A nanobody against a Geovibrionaceae response regulator receiver protein

Our starting design was a nanobody that set all three of its CDR loops against a response regulator receiver protein from Geovibrionaceae. Nothing here was measured in the lab: the structures and the binding outcomes are all computed predictions.

The target sequence: MAYRILLAEDNEMEQSALKDIFTSEGYQVDSVSNGLFALDKVKDNEYHLIVTDLVMPVSDGIQFLYSLSSLDREIPVIVLTGYDNIENMLSAYQMGAIDVLYKPYDVDKLLDLCRKILENRI

The starting nanobody: QVQLVESGGGLVQPGGSLRLSCAASGFTVDGYIMTWVRQAPGKGPEWIATILISGTTFYDDSTKGRFTISRDNAKNTLYLQMTSLKPEDTALYYCAKGPLGFGPRLPDNLDYRGPGTQVTVSS

Backbone model:
């Protein structure tokens, strides 16, 4: 059974690259370019993991996490951030993310993180 | 079954150091968010430090620079290295396994915690 990942990233090149990487690892991937589309996907679909960028204009990413918290869903969320700033990473964790990686991130580290989270889900 | 057992507490003078250990069984420490919390008599629980699955660490401002959270995956053990201890650090310290799902990160919103180890900082 393939795990299903929702990828939220507004940069088309980064989105396409991550989708290809996840797909080649055997994941089923839906991708969206902003938080409003991400929320619609979560409402209509079952995902095992969400990977999201907060810089999609900033309010959309933050708005998505706020909206997600109100859905009482226990979907793990990895946040990718474009700043190497511990304060932004702490904020994402405090909002409920299971992990936070800053760009540029090691792809192998991201994949290992995804595997650990998904294998511990059930 | 999940089990966490803390050790390494004790009586120490101000300015001293201690290393707390948290031995885990029933799960792997690098597969979950792991957190240290302390509770002084008559006070609510206080978040101290968290290590994420990726290894990223966060610290409460009052202990930043003095305390270090780490883990040894081969021993399945979480650590809290404490230095420059102050009387205000006197508390019961316990480790906790955090939830995997999206939700608020509160000291009392944890999957499981250990019984704790006492740290007393006194001259």
């Amino acid at each position: 059974m393939a795990y299903r990942i929702l990828l939220a990233e507004d940069n088309e090149m980064e989105q396409s690259a991550l989708k290809d990487i996840f797909t080649s690892e055997g994941y089923q991937v839906d991708s969206v370019s902003n938080g409003l589309f991400a929320l619609d996907k979560v409402k209509d679909n079952e995902y095992h993991l969400i990977v999201t960028d907060l810089v999609m204009p900033v309010s959309d990413g933050i708005q998505f996490l706020y909206s997600l918290s109100s859905l009482d869903r226990e979907i793990p969320v990895i946040v990718l951030t474009g700043y190497d700033n511990i304060e932004n990473m702490l904020s994402a964790y405090q909002m409920g993310a299971i992990d936070v990686l800053y760009k540029p991130y090691d792809v192998d580290k991201l994949l290992d993180l995804c595997r650990k989270i998904l294998e511990n889900r059930i | 079954q999940v089990q966490l057992v803390e050790s390494g507490g004790g009586l120490v003078q101000p300015g001293g150091s201690l290393r707390l250990s948290c031995a885990a069984s029933g799960f792997t420490v690098d597969g979950y968010i792991m957190t240290w919390v302390r509770q002084a008599p008559g006070k609510g629980p206080e978040w101290i430090a968290t290590i994420l699955i990726s290894g990223t660490t966060f610290y409460d401002d009052s202990t930043k620079g003095r305390f270090t959270i780490s883990r040894d995956n081969a021993k399945n053990t979480l650590y809290l290295q404490m230095t420059s201890l102050k009387p205000e650090d006197t508390a019961l310290y316990y480790c906790a396994k955090g939830p995997l799902g999206f939700g608020p990160r509160l000291p009392d919103n944890l999957d499981y915690r250990g019984p704790g180890t006492q740290v007393t900082v006194s001259s």

Numbering runs sequentially along each chain, without an antibody scheme. CDR1 lay beside target helix residues K116 and N120. CDR2 hydrogen-bonded to the target's strand residue D99 and gathered around its helix residue Y93. From CDR3, F102 reached into a largely hydrophobic pocket formed by target L65, L68, S69, V77, M95 and G96. Each candidate was made from the best design so far and compared with it.

The first candidate paired L52R in CDR2 with L100V in CDR3, and it was far inferior by the score. Binder L52 had rested against target Y93 and D99, and L100 against target I98 and N120. The mutant could not be placed reliably. A long, charged arginine may have fitted poorly, or valine may have fallen short, but we cannot separate the two.

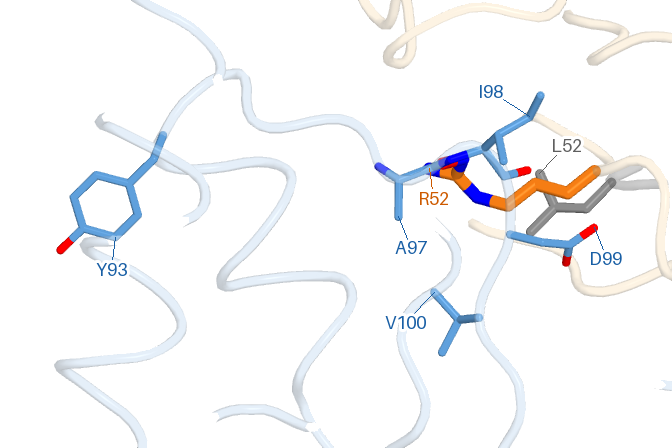
Binder L52R near target Y93, I98 and D99, with the old side chain gray, the new one orange and target residues blue. These views use one predicted model apiece and draw its polar contacts as dashes; the text counts only contacts that most of the models share.

Next came S54G, T56D and T57A, all in CDR2, and predicted affinity decreased sharply. Binder S54 had hydrogen-bonded to target D99 through both backbone and side chain, while T56 met target M89 and T57 grazed I86. No dependable binding mode emerged. Losing the serine hydroxyl while bringing a negative charge near D99 is a plausible cause.

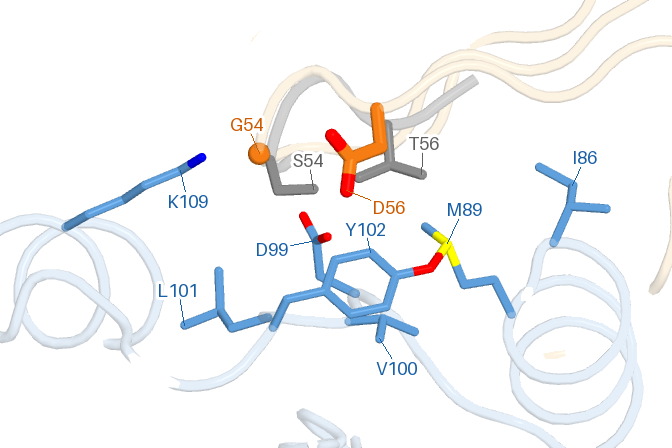
Binder S54G and T56D with target M89, D99 and V100.

The single CDR2 mutation T50F was predicted to destabilize the complex severely. The threonine had both nestled against target Y93 and hydrogen-bonded to it. Phenylalanine cannot make that bond and needs much more room, which may be why the mutant had no convincing placement.

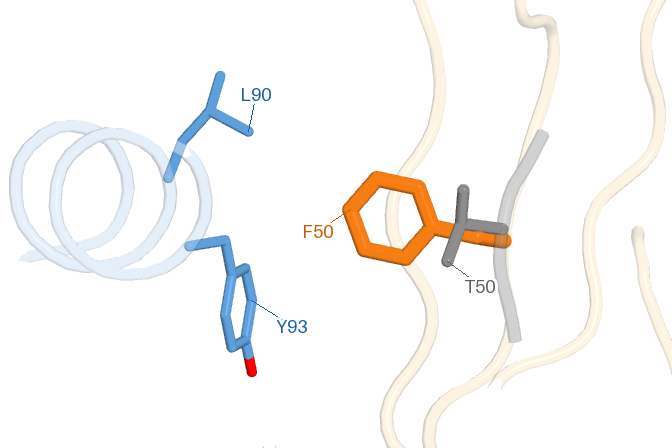
Binder T50F beside target L90 and Y93.

With I53V in CDR2 and P99L and L100I in CDR3, the nanobody was expected to be a much weaker binder. Its I53 had lain against target L113, K116 and I117, while P99 skimmed target I98 and L100 leaned on it. The new arrangement was uncertain. Since all three positions stayed hydrophobic, the trouble probably lay in side-chain shape or loop conformation.

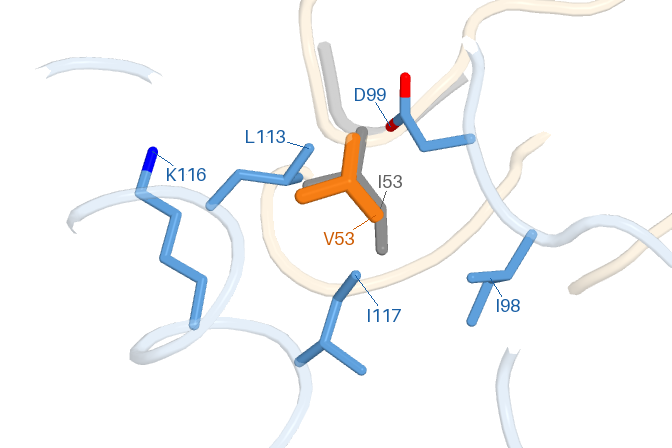
Binder I53V among target I98, L113, K116 and I117.

Combining G31H in CDR1 with T56K and F58Y in CDR2 was predicted to diminish binding greatly. The G31 backbone had bonded to target N120, T56 had met target M89, and F58 had covered target I86, M89, L90 and Y93. A charge and a hydroxyl might suit that greasy helix face poorly, though there was no trustworthy complex to confirm it.

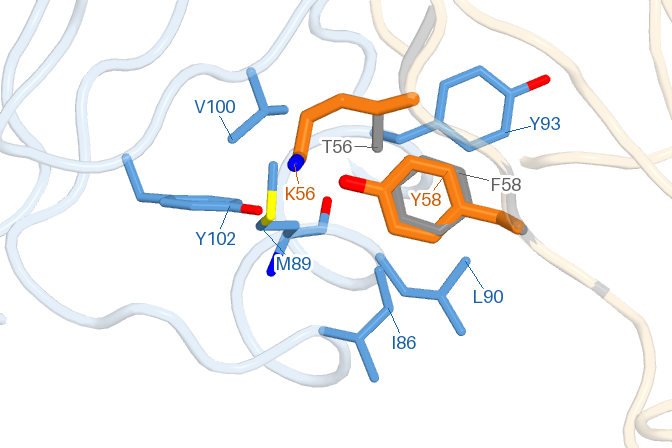
Binder F58Y and T56K, laid onto the earlier design's pose, with target I86, M89, L90 and Y93.

Another candidate carried G31Q in CDR1 and F102Y in CDR3, and predicted affinity decreased. Q31 kept the backbone bond to target N120, but Y102 left the pocket and only brushed target Y93. Binder Y32, I33 and R105 lost contacts too. The pocket may have been unable to accommodate a buried hydroxyl.

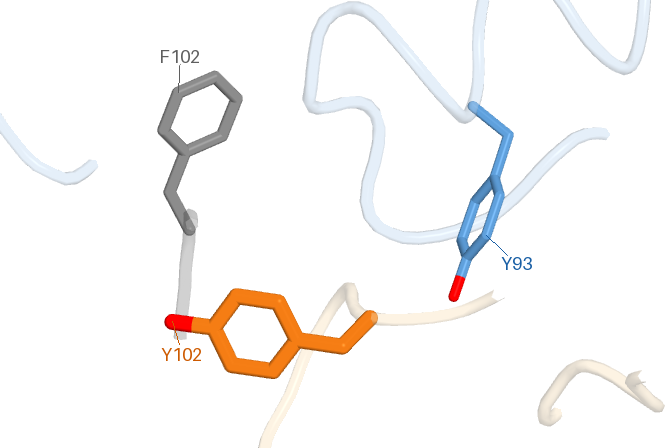
Binder F102Y and target Y93, with the old binder laid onto the new pose.

F102M with G103Y, both in CDR3, was inferior by the score. The flexible methionine did not take over the ring's pocket, making only glancing contact with target E74 and G96. Y103 settled against target G96 and A97, but binder R105 lost its packing with target Y93 and Q94 and its bond to G96. The new surface contact apparently could not repay those losses.

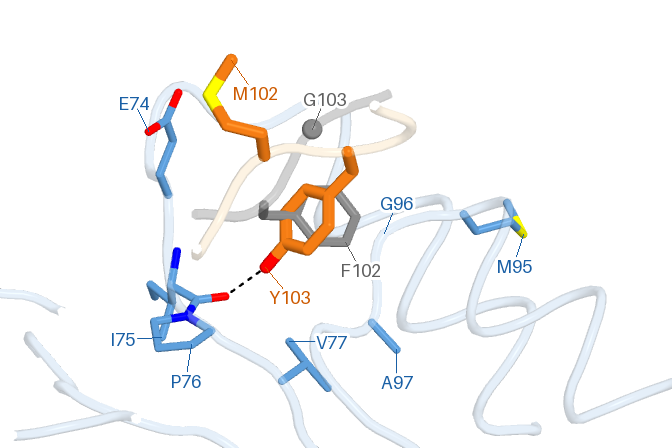
Binder F102M and G103Y near target E74, G96 and A97, with the old binder laid onto the new pose.

Back in CDR2, I53F alone was predicted to diminish binding drastically. Isoleucine had fitted against target L113, K116 and I117 while its backbone bonded to D99. The mutant's position was unresolved, so we can only infer that the ring was too bulky there. The starting design remained the best so far.

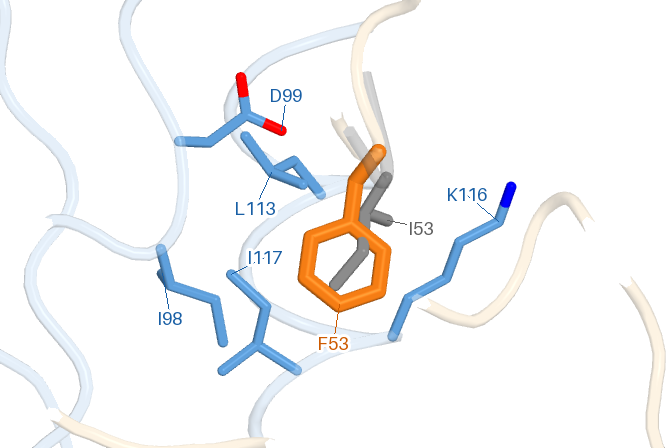
Binder I53F with target D99, L113, K116 and I117.

The CDR3 pair G98E and G101H was predicted to stabilize the complex. Binder G98 had made no lasting contact, whereas E98 lay against target Y93 and hydrogen-bonded to it, as a carboxylate readily does with a tyrosine hydroxyl. H101 met target E74, on a loop that glycine had only skimmed. These gains seemingly outweighed the lost contact between binder L100 and target I98, and both mutations were carried forward.

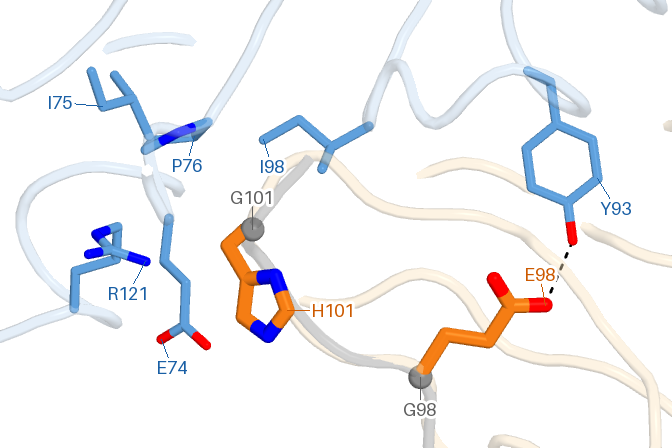
Binder G101H and G98E with target E74, I75, P76 and Y93.

On that background, G103L in CDR3 increased predicted affinity. Its own contacts do not explain why, since leucine, like glycine, merely grazed target M95 and G96. Elsewhere, binder I53 and L100 gained contact with target I98, and H101 with target I75. Perhaps replacing a flexible glycine steadied the loop. This became the best design so far.

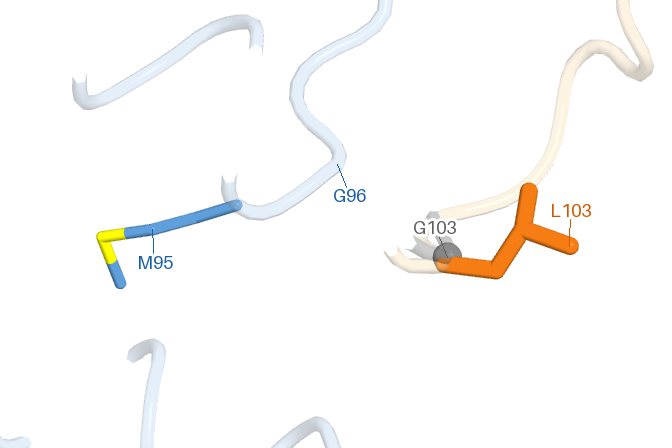
Binder G103L beside target M95 and G96.

F58Y in CDR2, together with H101G and P104E in CDR3, was far inferior by the score. Y58 still covered target M89, L90 and Y93, but G101 gave up target E74 and I75, and E104 lost proline's light touch on Q94 and M95. Binder I53, E98 and L100 also shed contacts. Removing a proline while adding a glycine could have loosened CDR3, though the new hydroxyl may have contributed.

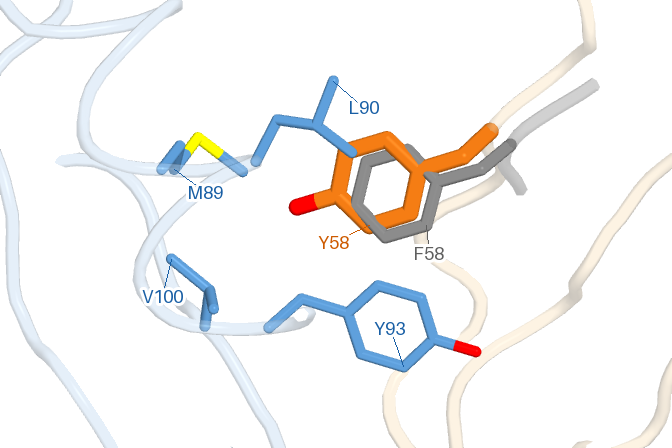
Binder F58Y against target M89, L90 and Y93.

F102H, alone in CDR3, was predicted to destabilize the complex. Phenylalanine had filled the pocket and by now also made a backbone hydrogen bond with target I75. Histidine kept only a faint contact with target G96, and a new bond from binder R105 to the target's A97 backbone did not compensate. A smaller, more polar ring appears ill suited to a lining rich in leucine, valine and methionine.

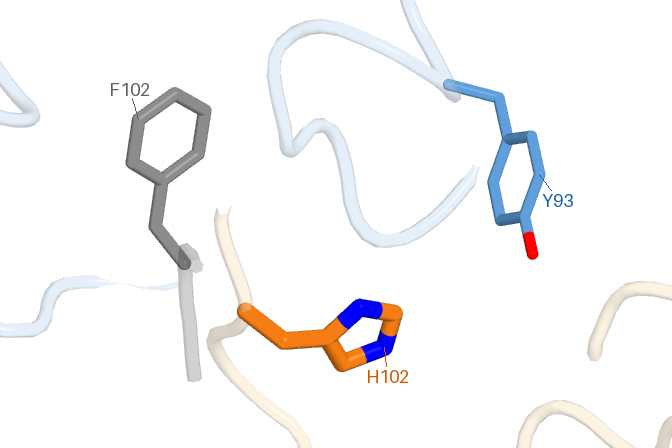
Binder F102H and target Y93, with the old binder laid onto the new pose.

The candidate with T56W in CDR2 and E98V and H101Y in CDR3 was expected to be a far weaker binder. Tryptophan gained packing against target I86 and M89. However, V98 lost the hydrogen bond to target Y93 and scarcely reached it, Y101 kept target E74 but not I75, and binder I53 parted from target I98. The lost glutamate is a reasonable suspect, although it was not changed alone.

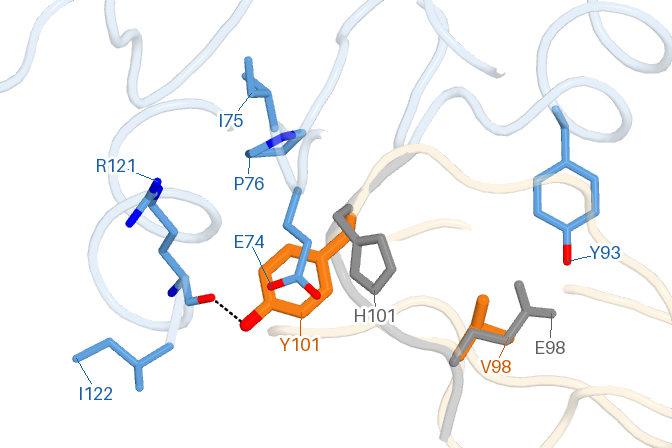
Binder H101Y and E98V with target E74, I75 and Y93.

I53V then returned by itself, and predicted affinity decreased. Valine preserved the CDR2 backbone bond to target D99 and the contacts with I98 and L113, but touched K116 instead of I117. One carbon shorter, it probably filled the hydrophobic space between strand and helix less completely.

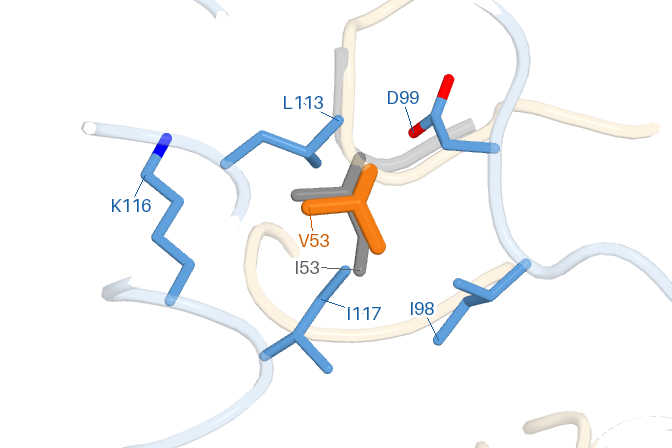
Binder I53V near target I98, L113, K116 and I117.

H101G on its own left predicted binding about the same. Glycine only skimmed the target loop where histidine had pressed against E74 and I75, so those CDR3 contacts seemed to add little. That points toward E98 as the more useful half of the earlier pair. The best design so far kept H101.

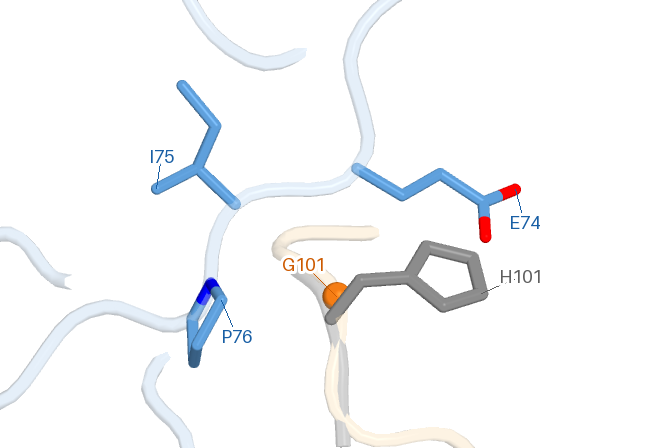
Binder H101G beside target E74, I75 and P76.

G31H in CDR1, with L103V and L106G in CDR3, was predicted to boost binding. H31 retained the backbone bond to target N120 and added contact with K116, whose long side chain offers a ring somewhere to rest. V103 grazed target M95 and G96 as leucine had, and binder position 106 had no persistent contact before or after. Histidine made the visible gain, but an effect of the other two on loop shape cannot be excluded. All three were carried forward.

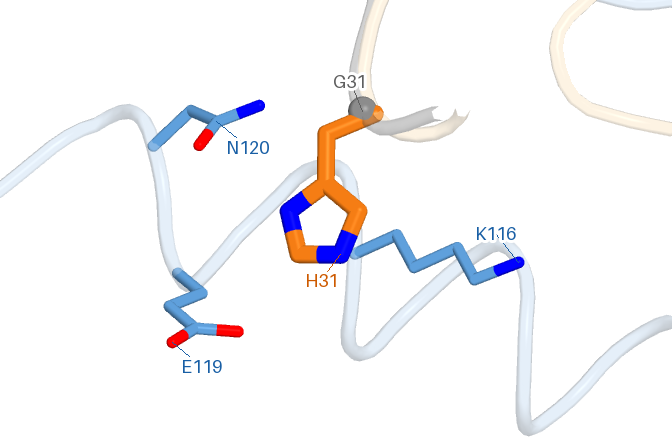
Binder G31H with target K116, E119 and N120.

H31L in CDR1 with I53M in CDR2 was inferior by the score. L31 lay against target K116 and N120 but lost the backbone hydrogen bond. M53 held its bond to target D99 while losing contact with L113. Either loss could account for the decline.

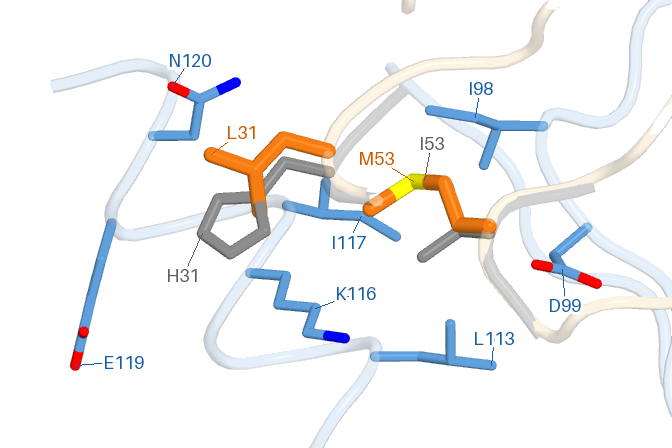
Binder I53M and H31L among target D99, L113, K116 and N120.

With L100P in CDR3, predicted affinity was essentially unchanged. Leucine had leaned on target I98 and N120, whereas proline only brushed P76 and I98. Binder R105 gained a bond to the target's A97 backbone, which may have offset the lost packing. L100 was retained.

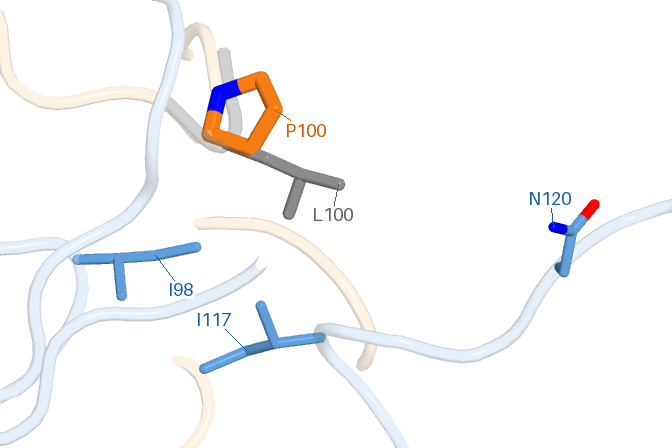
Binder L100P near target I98, I117 and N120.

The best design overall therefore carried G31H, G98E, G101H, G103V and L106G relative to the start. It was far superior to the starting nanobody by the score, and its interface was predicted with confidence.

Its sequence: QVQLVESGGGLVQPGGSLRLSCAASGFTVDHYIMTWVRQAPGKGPEWIATILISGTTFYDDSTKGRFTISRDNAKNTLYLQMTSLKPEDTALYYCAKEPLHFVPRGPDNLDYRGPGTQVTVSS

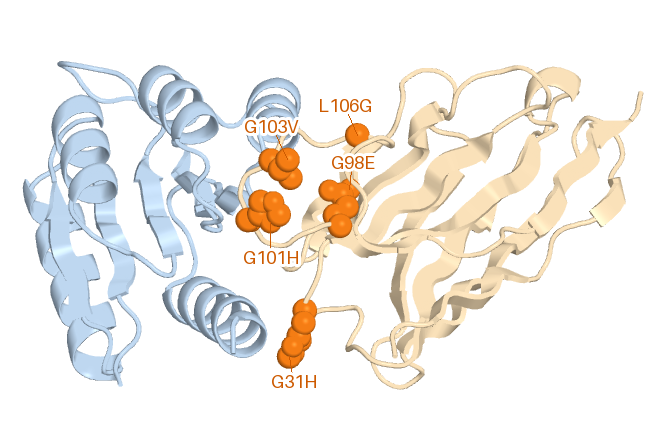
The whole final complex, with the target pale blue, the binder pale orange and the side chains that differ from the start as orange spheres.

So what does this target want from a binder? The predictions favored phenylalanine at binder position 102, in the pocket around target L65, L68, V77 and M95, and isoleucine at 53, between target I98, L113 and I117. Around target Y93 they favored hydrophobic I33, L52 and F58 alongside two hydrogen-bonding partners, a small threonine at 50 and probably a glutamate at 98. The best design also kept a polar rim, with binder S54 bonded to target D99, D30 in a salt bridge with target K116, H31 bonded through its backbone to target N120, and R105 holding the target backbone at Q94 and G96.

Binder positions 100 and 101 were more forgiving, and 103 did well with a branched hydrophobic residue. The predictions argued against a bulky ring at 50, a smaller or aromatic side chain at 53, and a polar ring at 102. Less certainly, because these came with other mutations, they also disfavored methionine at 53 or 102, tyrosine at 58, and new charges at 52 or 56.